Shaping a nanobody against an Aha1-like domain

Our target is a protein from Phnomibacter that contains an Activator of Hsp90 ATPase homologue 1/2-like C-terminal domain, and the sequence we use may be just one domain of it. The site brings together a helix, neighbouring strands and several loops, and the binder is a nanobody of 124 residues.

Here is the target: MFPKALEIVKALSEDFQIHISTHVLADIETVWQCFTQPEHVTQWNQASDDWHTPHAEADLRVGGSFTHRMEAKDGSMGFDFIGTFDVVEPFTRLAYHMEDGRKVNVTFTETDTGTQVHEAFDPEYENSFELQYAGWGAILESFRQYTEGQHE

And here is the starting nanobody: QVQLQQSGGGLVQAGGSLRLSCAASGRTFSDLNTGWFRQAPGKEREFVGGIIRFPNPTTYADSVRGRFTISRDDAKATVYLQMNSLKPEDTAVYYCATTDPFRALGRDDKYDIWGQGTQVTVSS

Co-folded model of the target and the binder:
């Protein structure tokens, strides 16, 4: 995408976000704790089994920050995923922005059989939307599998 | 399906430079990770460095860090390995390979598609 076209797409999509969701067979308190607590985040926060999150920290309050240290298991690379919380409504809504200002909104809704989790995030424009959808979706699926395993 | 064509190898004196090219054809090059590997005669294939799409761009093996640079030209569907300050120990057949965008780069058993190989010979 040419730089000028990218600027135009960003302007036209100021409230455009990529949406992903999953249904977790666990109560909303369990889902919230697994999503937000660093000791749980280190267990699920990867898009494939080639990666892991050896360390996580969070100050779970409006204006607090979080850091997830994500690393390839073969030692070839790693990076920090860092954000600042904009909304913390326990068991209902979590919103944050990343270092570059991109926003993420997560909502939690009770259902008859568990909890619906919905994420909406601002795209970046270096990678395809399909790649971003797949990557964030794989992490959310890892979260679902982990969280459902907490009842065994 | 992606196919990889390599070019740019040859014979060079120690201290010299070469640039290897790995040109892709196919529908999804821009979404794939690319790794460079090398294999000297009688040795195991080793990771040299790679470039990922998401989220970090490049990494390098310790033995080449600071001397080799990997770059990508999406318009030409090509990844480059710029090799500077070459040593006789860098003599090997060099391979580029691609894997899924969420795979780690450092293990050759994770790559599905490989280029044909390019000989680099560094004379003392």
């Amino acid at each position: 995408m040419f730089p000028k076209a990218l600027e135009i797409v960003k302007a036209l999509s100021e409230d455009f976000q990529i949406h992903i969701s999953t249904h977790v067979l666990a109560d909303i308190e369990t889902v919230w704790q697994c999503f937000t607590q660093p000791e749980h985040v280190t267990q699920w926060n990867q898009a494939s089994d080639d990666w892991h999150t050896p360390h996580a920290e969070a100050d779970l309050r409006v204006g607090g920050s979080f850091t997830h240290r994500m690393e390839a298991k073969d030692g070839s690379m790693g990076f920090d995923f860092i954000g600042t919380f904009d909304v913390v409504e326990p068991f209902t809504r979590l919103a944050y922005h990343m270092e570059d200002g991109r926003k993420v909104n997560v909502t939690f809704t009770e259902t008859d059989t568990g909890t619906q989790v919905h994420e909406a995030f601002d795209p970046e424009y270096e990678n395809s939307f399909e790649l971003q959808y797949a990557g964030w979706g794989a992490i959310l699926e890892s979260f679902r599998q982990y969280t459902e395993g907490q009842h065994e | 399906q992606v196919q990889l064509q390599q070019s740019g190898g040859g014979l060079v004196q120690a201290g010299g430079s070469l640039r290897l090219s790995c040109a892709a054809s196919g529908r999804t090059f821009s979404d794939l990770n690319t790794g460079w590997f090398r294999q000297a005669p009688g040795k195991e294939r080793e990771f040299v460095g790679g470039i990922i799409r998401f989220p970090n761009p490049t990494t390098y093996a310790d033995s080449v860090r600071g001397r080799f640079t990997i770059s990508r030209d999406d318009a030409k569907a090509t990844v480059y390995l710029q090799m500077n300050s070459l040593k006789p120990e860098d003599t090997a057949v060099y391979y580029c390979a691609t894997t899924d965008p969420f795979r780690a780069l450092g293990r050759d058993d994770k790559y599905d598609i490989w280029g044909q190989g390019t000989q680099v010979t560094v004379s003392s």

Numbering runs sequentially along each chain, with no antibody scheme. Every gain, loss or unchanged result you will meet is a computational estimate, as is every structure; nothing is measured.

At the start, the nanobody's CDR2 lies against the target's M77, F79 and the loop around N127. CDR3 reaches the target's helix at L131, A134 and G135 and its loops around D50 and D74, while CDR1 touches the target's S128. At each step a script changes the nanobody, and we compare the result with the template, the best design so far. A change is carried forward only when I say the template is replaced.

We begin with F102L+R107K, a predicted loss. In the template, CDR3's F102 rests against the target's A47, L131, A134 and G135, and R107 against its D74. The variant has no reliable placement on the target. Leucine may cover that shallow surface less well than a flat ring, but we cannot separate the two changes.

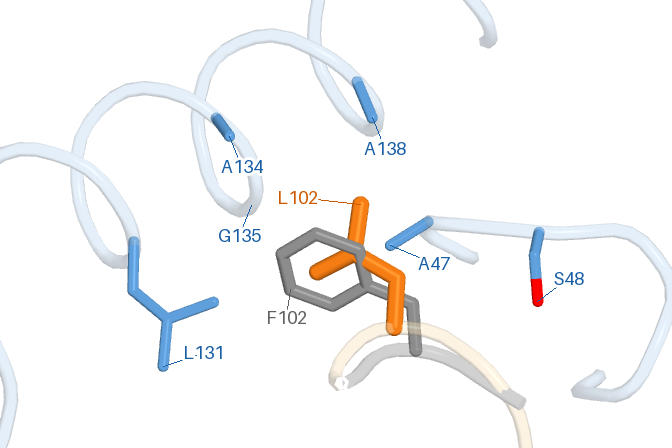
F102L near the target's A47, L131, A134 and G135, with the old side chain gray, the new one orange and target residues blue. These views use one predicted model apiece and draw its polar contacts as dashes; the discussion ignores those that don't recur across predictions.

R53K+T59L+F102V gives a large predicted loss. The template's R53 hydrogen-bonds to the target's E126 backbone and N127, and T59 to the target's S76 backbone. Leucine lacks threonine's hydroxyl, and valine is far smaller than phenylalanine. Either could matter, but the binding mode is too uncertain to say.

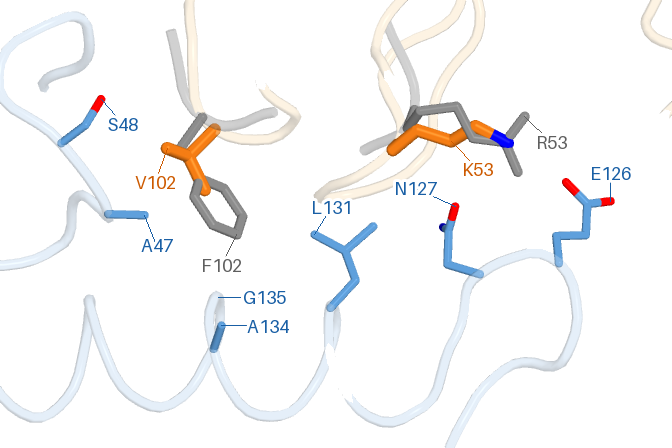
F102V and R53K, with the target's A47, E126, N127, L131 and G135.

With D31F+P55D, the predicted loss is again large. D31 in CDR1 had a hydrogen bond to the target's S128, and P55 in CDR2 lay against the target's F79. No dependable complex emerges. Plausibly both changes mismatch their partners, putting a ring beside a hydroxyl and a charge beside a ring.

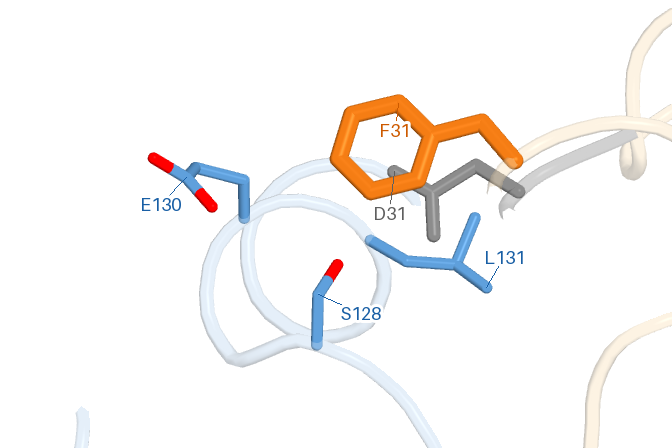
D31F beside the target's S128, E130 and L131, with the variant laid onto the earlier design's pose.

Next comes F54R+F102V+K110Y, a large predicted loss. F54 only grazed the target's E124 and N127, whereas K110 formed a salt bridge with its D50, which tyrosine cannot make. The ring at 102 goes too. The variant's position is unresolved, and any of these changes could contribute.

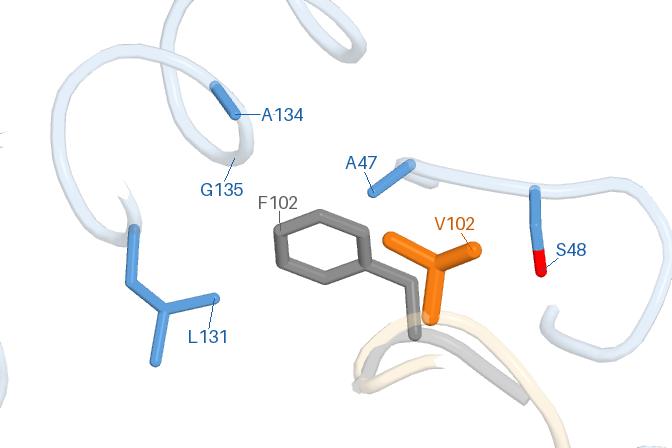
F102V near the target's A47, L131, A134 and G135, with the variant laid onto the earlier design's pose.

F54Y on its own brings a predicted loss. It adds just a hydroxyl to a ring that hardly meets the target, yet the model no longer places the nanobody with confidence. The template's contacts do not explain this.

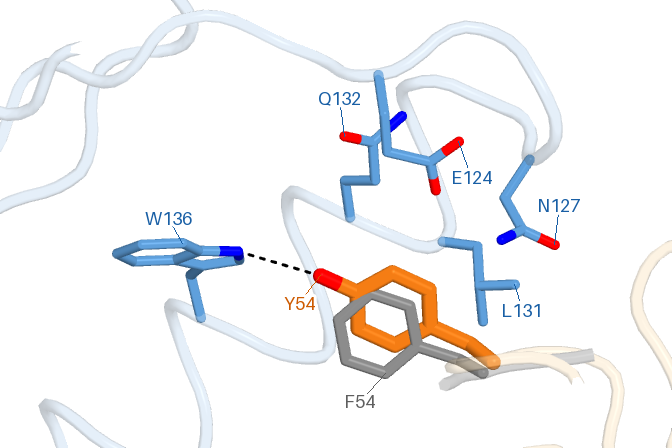
F54Y with the target's E124, N127, L131, Q132 and W136.

Now P57L, which yields a large predicted gain. This CDR2 proline had no consistent partner, and leucine reaches the target's F79. Elsewhere, the nanobody's I52 now meets the target's W51 and F54 settles against its Q132 and G135, although F102 gives up a backbone hydrogen bond to W51. I infer that leucine both adds nonpolar contact and frees the loop to seat better. This becomes the template.

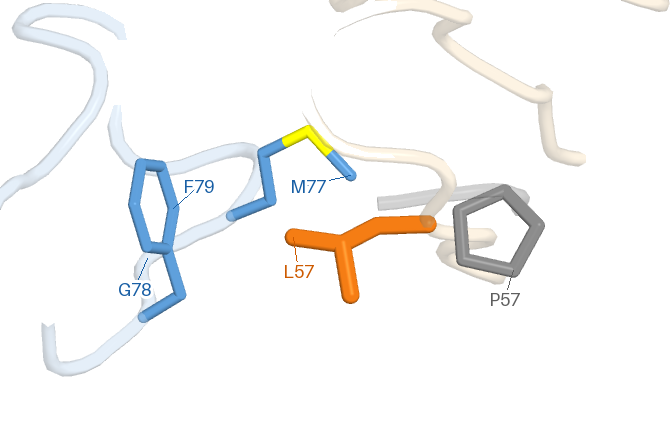
P57L beside the target's M77, G78 and F79.

P55M produces a predicted loss. Proline touched the target's F79, and methionine touches both F79 and W51, but the neighbouring F54 leaves the target's Q132. Extra contact is not enough here, perhaps because a flexible chain holds the loop less firmly than proline does.

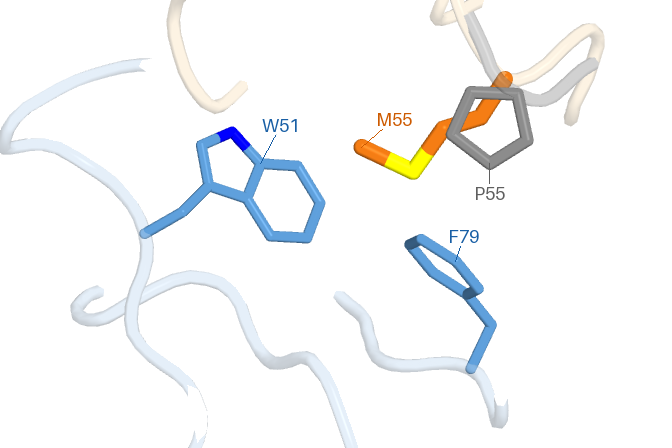
P55M with the target's W51 and F79.

For P55F+R103S+R107K we get a predicted gain. Phenylalanine at 55 extends from the target's F79 to its W51 and M70, an aromatic and sulfur-containing patch that suits a ring. S103 surrenders arginine's salt bridge to the target's D50, while K107 stays against its D74. The nanobody's N56 trades a hydrogen bond to the target's E126 for bonds to E124 and N127. The new ring is a tempting explanation, though it is not tested alone. The template takes all three changes.

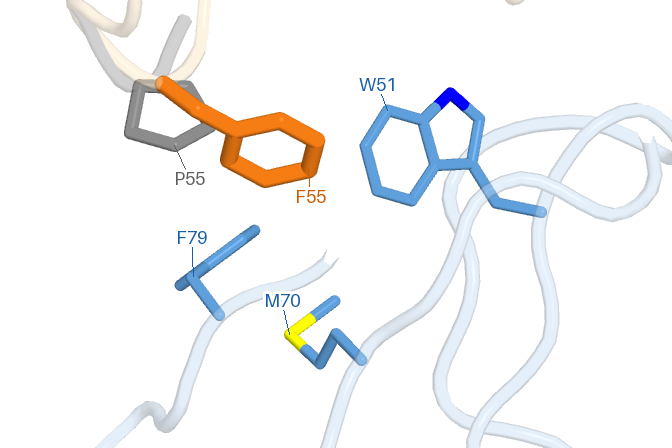
P55F with the target's W51, M70 and F79.

A large predicted loss follows F102L+A104H. Leucine keeps the backbone bond to the target's S48 and the contact with G135, but lets go of A47, L131 and A134. Histidine retains alanine's hold on the target's D50 and adds hydrogen bonds to D74 and S76. Meanwhile the nanobody's T59 and G106 lose their own bonds to those same residues. So histidine may merely displace existing bonds while leucine uncovers the helix.

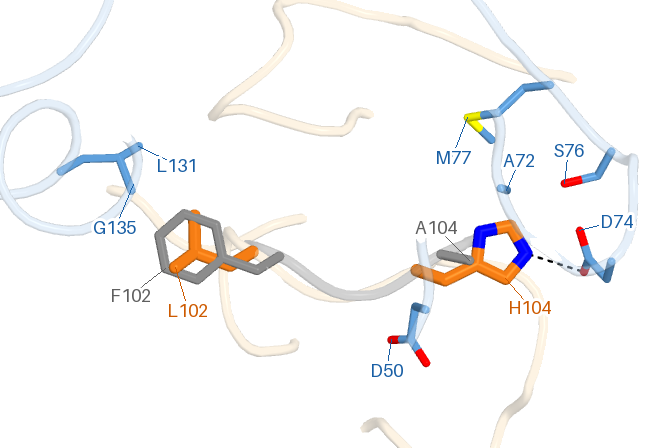
F102L and A104H, with the target's D50, D74, S76, L131 and G135.

F54P also comes out as a large predicted loss. In this template F54 lies on the target's helix at G135 and W136. Proline leaves that surface and makes a backbone hydrogen bond to the target's N127, and F55 slips off the target's M70. Glycine, having no side chain, leaves room on a helix for a ring, and proline probably cannot fill it.

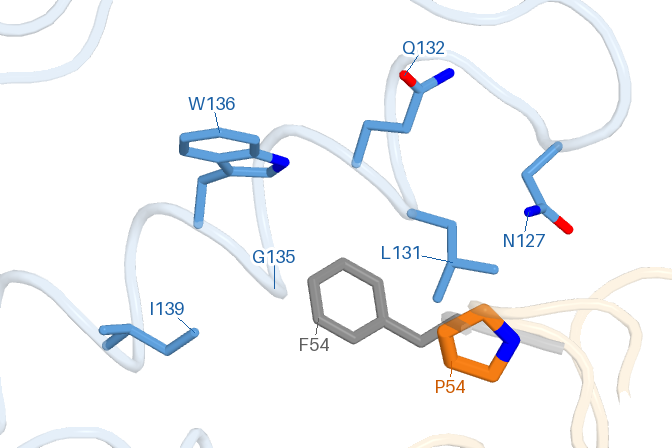
F54P with the target's N127, G135, W136 and I139.

Take F54M+N56Y, and the result is a predicted loss. Methionine touches the target's L131 and G135 but misses W136. Tyrosine at 56 bonds to the target's E126, replacing asparagine's bonds to E124 and N127. Either the missing ring or the rearranged polar contacts could be responsible.

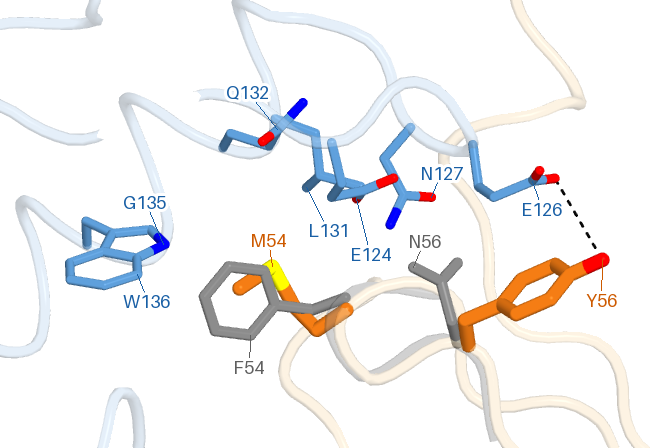
F54M and N56Y, with the target's E124, E126, N127, G135 and W136.

L105W, in CDR3, causes a large predicted loss. Leucine only brushed the target's D74 and S76, and tryptophan merely brushes those and M77. New polar contacts even appear elsewhere, including a salt bridge from the nanobody's R72 to the target's E126. The contacts do not account for the outcome; the bulk may strain the loop.

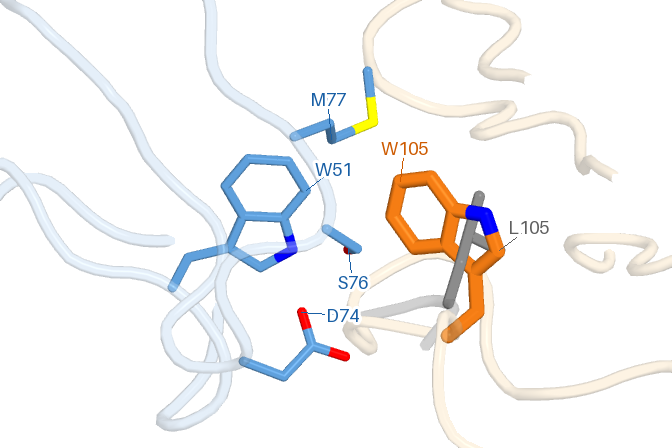
L105W near the target's W51, D74, S76 and M77.

I52Y+R53K leaves the prediction essentially unchanged. Tyrosine keeps isoleucine's contacts with the target's W51 and M77 and adds a hydrogen bond to S76. Lysine preserves arginine's bonds to the target's E126 and N127, though the nanobody's N56 loses its bond to N127. The pair is tolerated, and the template stays.

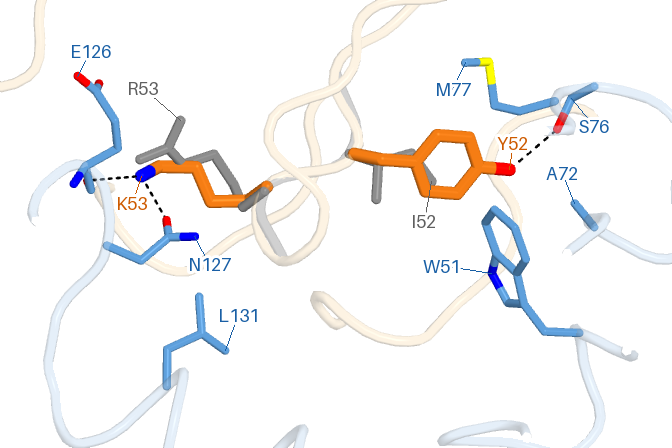
I52Y and R53K, with the target's W51, S76, M77, E126 and N127.

From I52V+L105I comes a predicted gain. Valine still meets the target's W51 and M77, and isoleucine only skims its D74, S76 and M77. With so little difference, the contacts offer no clear reason, although compact branched side chains may fit these loops more comfortably. We carry both changes into the template.

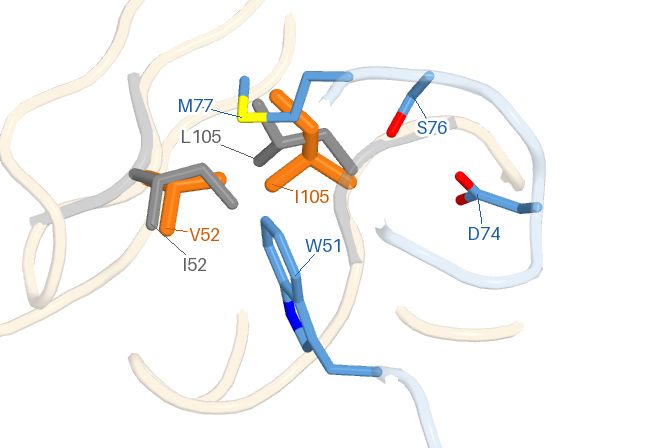
I52V and L105I, with the target's W51, D74, S76 and M77.

F54L+F55M+S103R registers a predicted loss. F54 covered the target's G135, W136 and I139, whereas leucine reaches only L131. Methionine at 55 keeps the target's F79 but loses W51 and M70. Arginine at 103 does not recover the salt bridge to the target's D50. The shrunken nonpolar contact is the likely cost, though its share at each position is unknown.

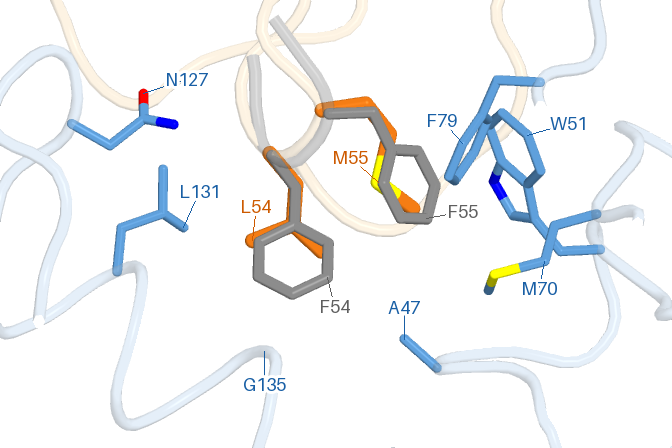
F54L and F55M, with the target's W51, M70, F79, L131 and G135.

With V52N+F55G+L57V we see a large predicted loss. Together these positions covered the target's W51, M70, M77 and F79. Now one is polar, one has no side chain and one is shorter, and the model finds no trustworthy arrangement. That fits a need for nonpolar cover over this patch.

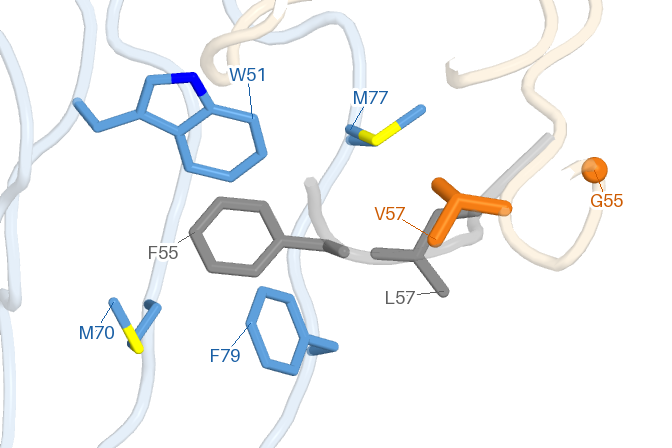
L57V and F55G near the target's W51, M70, M77 and F79, with the variant laid onto the earlier design's pose.

R53L+F54G+F55Y results in a large predicted loss. Leucine keeps only the backbone bond to the target's N127, and glycine abandons the target's G135, W136 and I139. Tyrosine at 55 preserves the ring's contacts and adds a hydrogen bond to the target's A47 backbone. The lost contacts point toward positions 53 and 54.

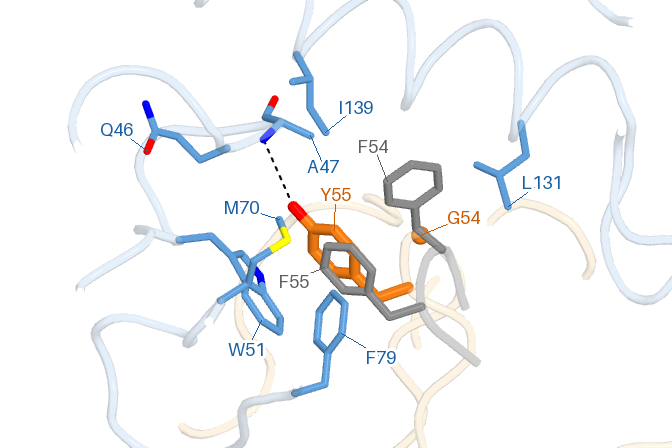
F55Y and F54G, with the target's A47, W51, M70, F79 and I139.

F55Y alone is neutral in the prediction. Tyrosine lies on the target's W51, M70 and F79 just as phenylalanine does, so this position seems to accept either ring. That supports placing the previous loss on R53L, F54G or both. The template stays.

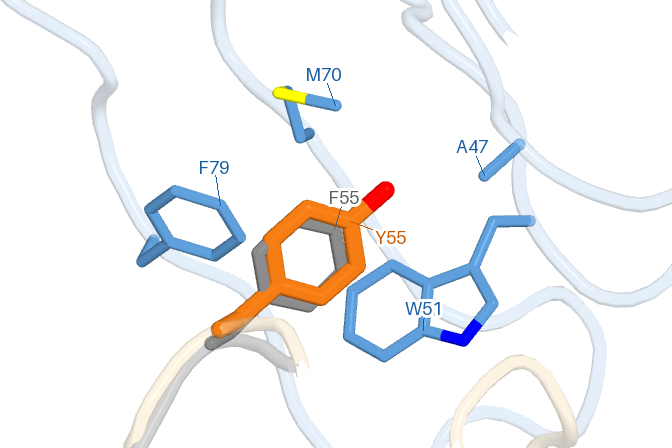
F55Y with the target's A47, W51, M70 and F79.

The best design overall therefore carries I52V+P55F+P57L+R103S+L105I+R107K. It shows a large predicted gain over the start, with a confidently modelled interface.

Its sequence is: QVQLQQSGGGLVQAGGSLRLSCAASGRTFSDLNTGWFRQAPGKEREFVGGIVRFFNLTTYADSVRGRFTISRDDAKATVYLQMNSLKPEDTAVYYCATTDPFSAIGKDDKYDIWGQGTQVTVSS

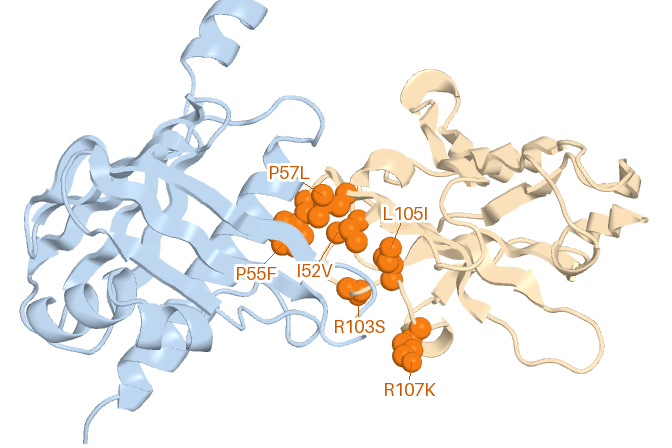
The whole final complex, with the target pale blue, the binder pale orange and the side chains that differ from the start as orange spheres.

So what does this target want? The predictions favor nonpolar cover over its W51, M70, M77 and F79, supplied by the nanobody's valine at 52, phenylalanine or tyrosine at 55 and leucine at 57. P57L is the one gain we can assign to a single change. On the target's helix they favor phenylalanine at the nanobody's 54 and 102. Every variant replacing either shows a predicted loss, although 102 is never changed alone.

Around that core, the best design keeps polar partners: the nanobody's D31 for the target's S128, R53 for the E126 backbone and N127, T59 for the S76 backbone and K110 for D50. Its CDR3 backbone also bonds to the target's S48, D50 and D74. Lysine appears acceptable at the nanobody's 53, and a salt bridge from 103 seems dispensable.

The predictions discourage tyrosine or proline at the nanobody's 54, methionine at 55 and tryptophan at 105, and, less directly, charged or very small residues over the nonpolar patch. Added hydrogen bonds do not reliably bring a predicted gain; what the models favor most consistently is well-fitted rings and branched side chains on the target's nonpolar surfaces.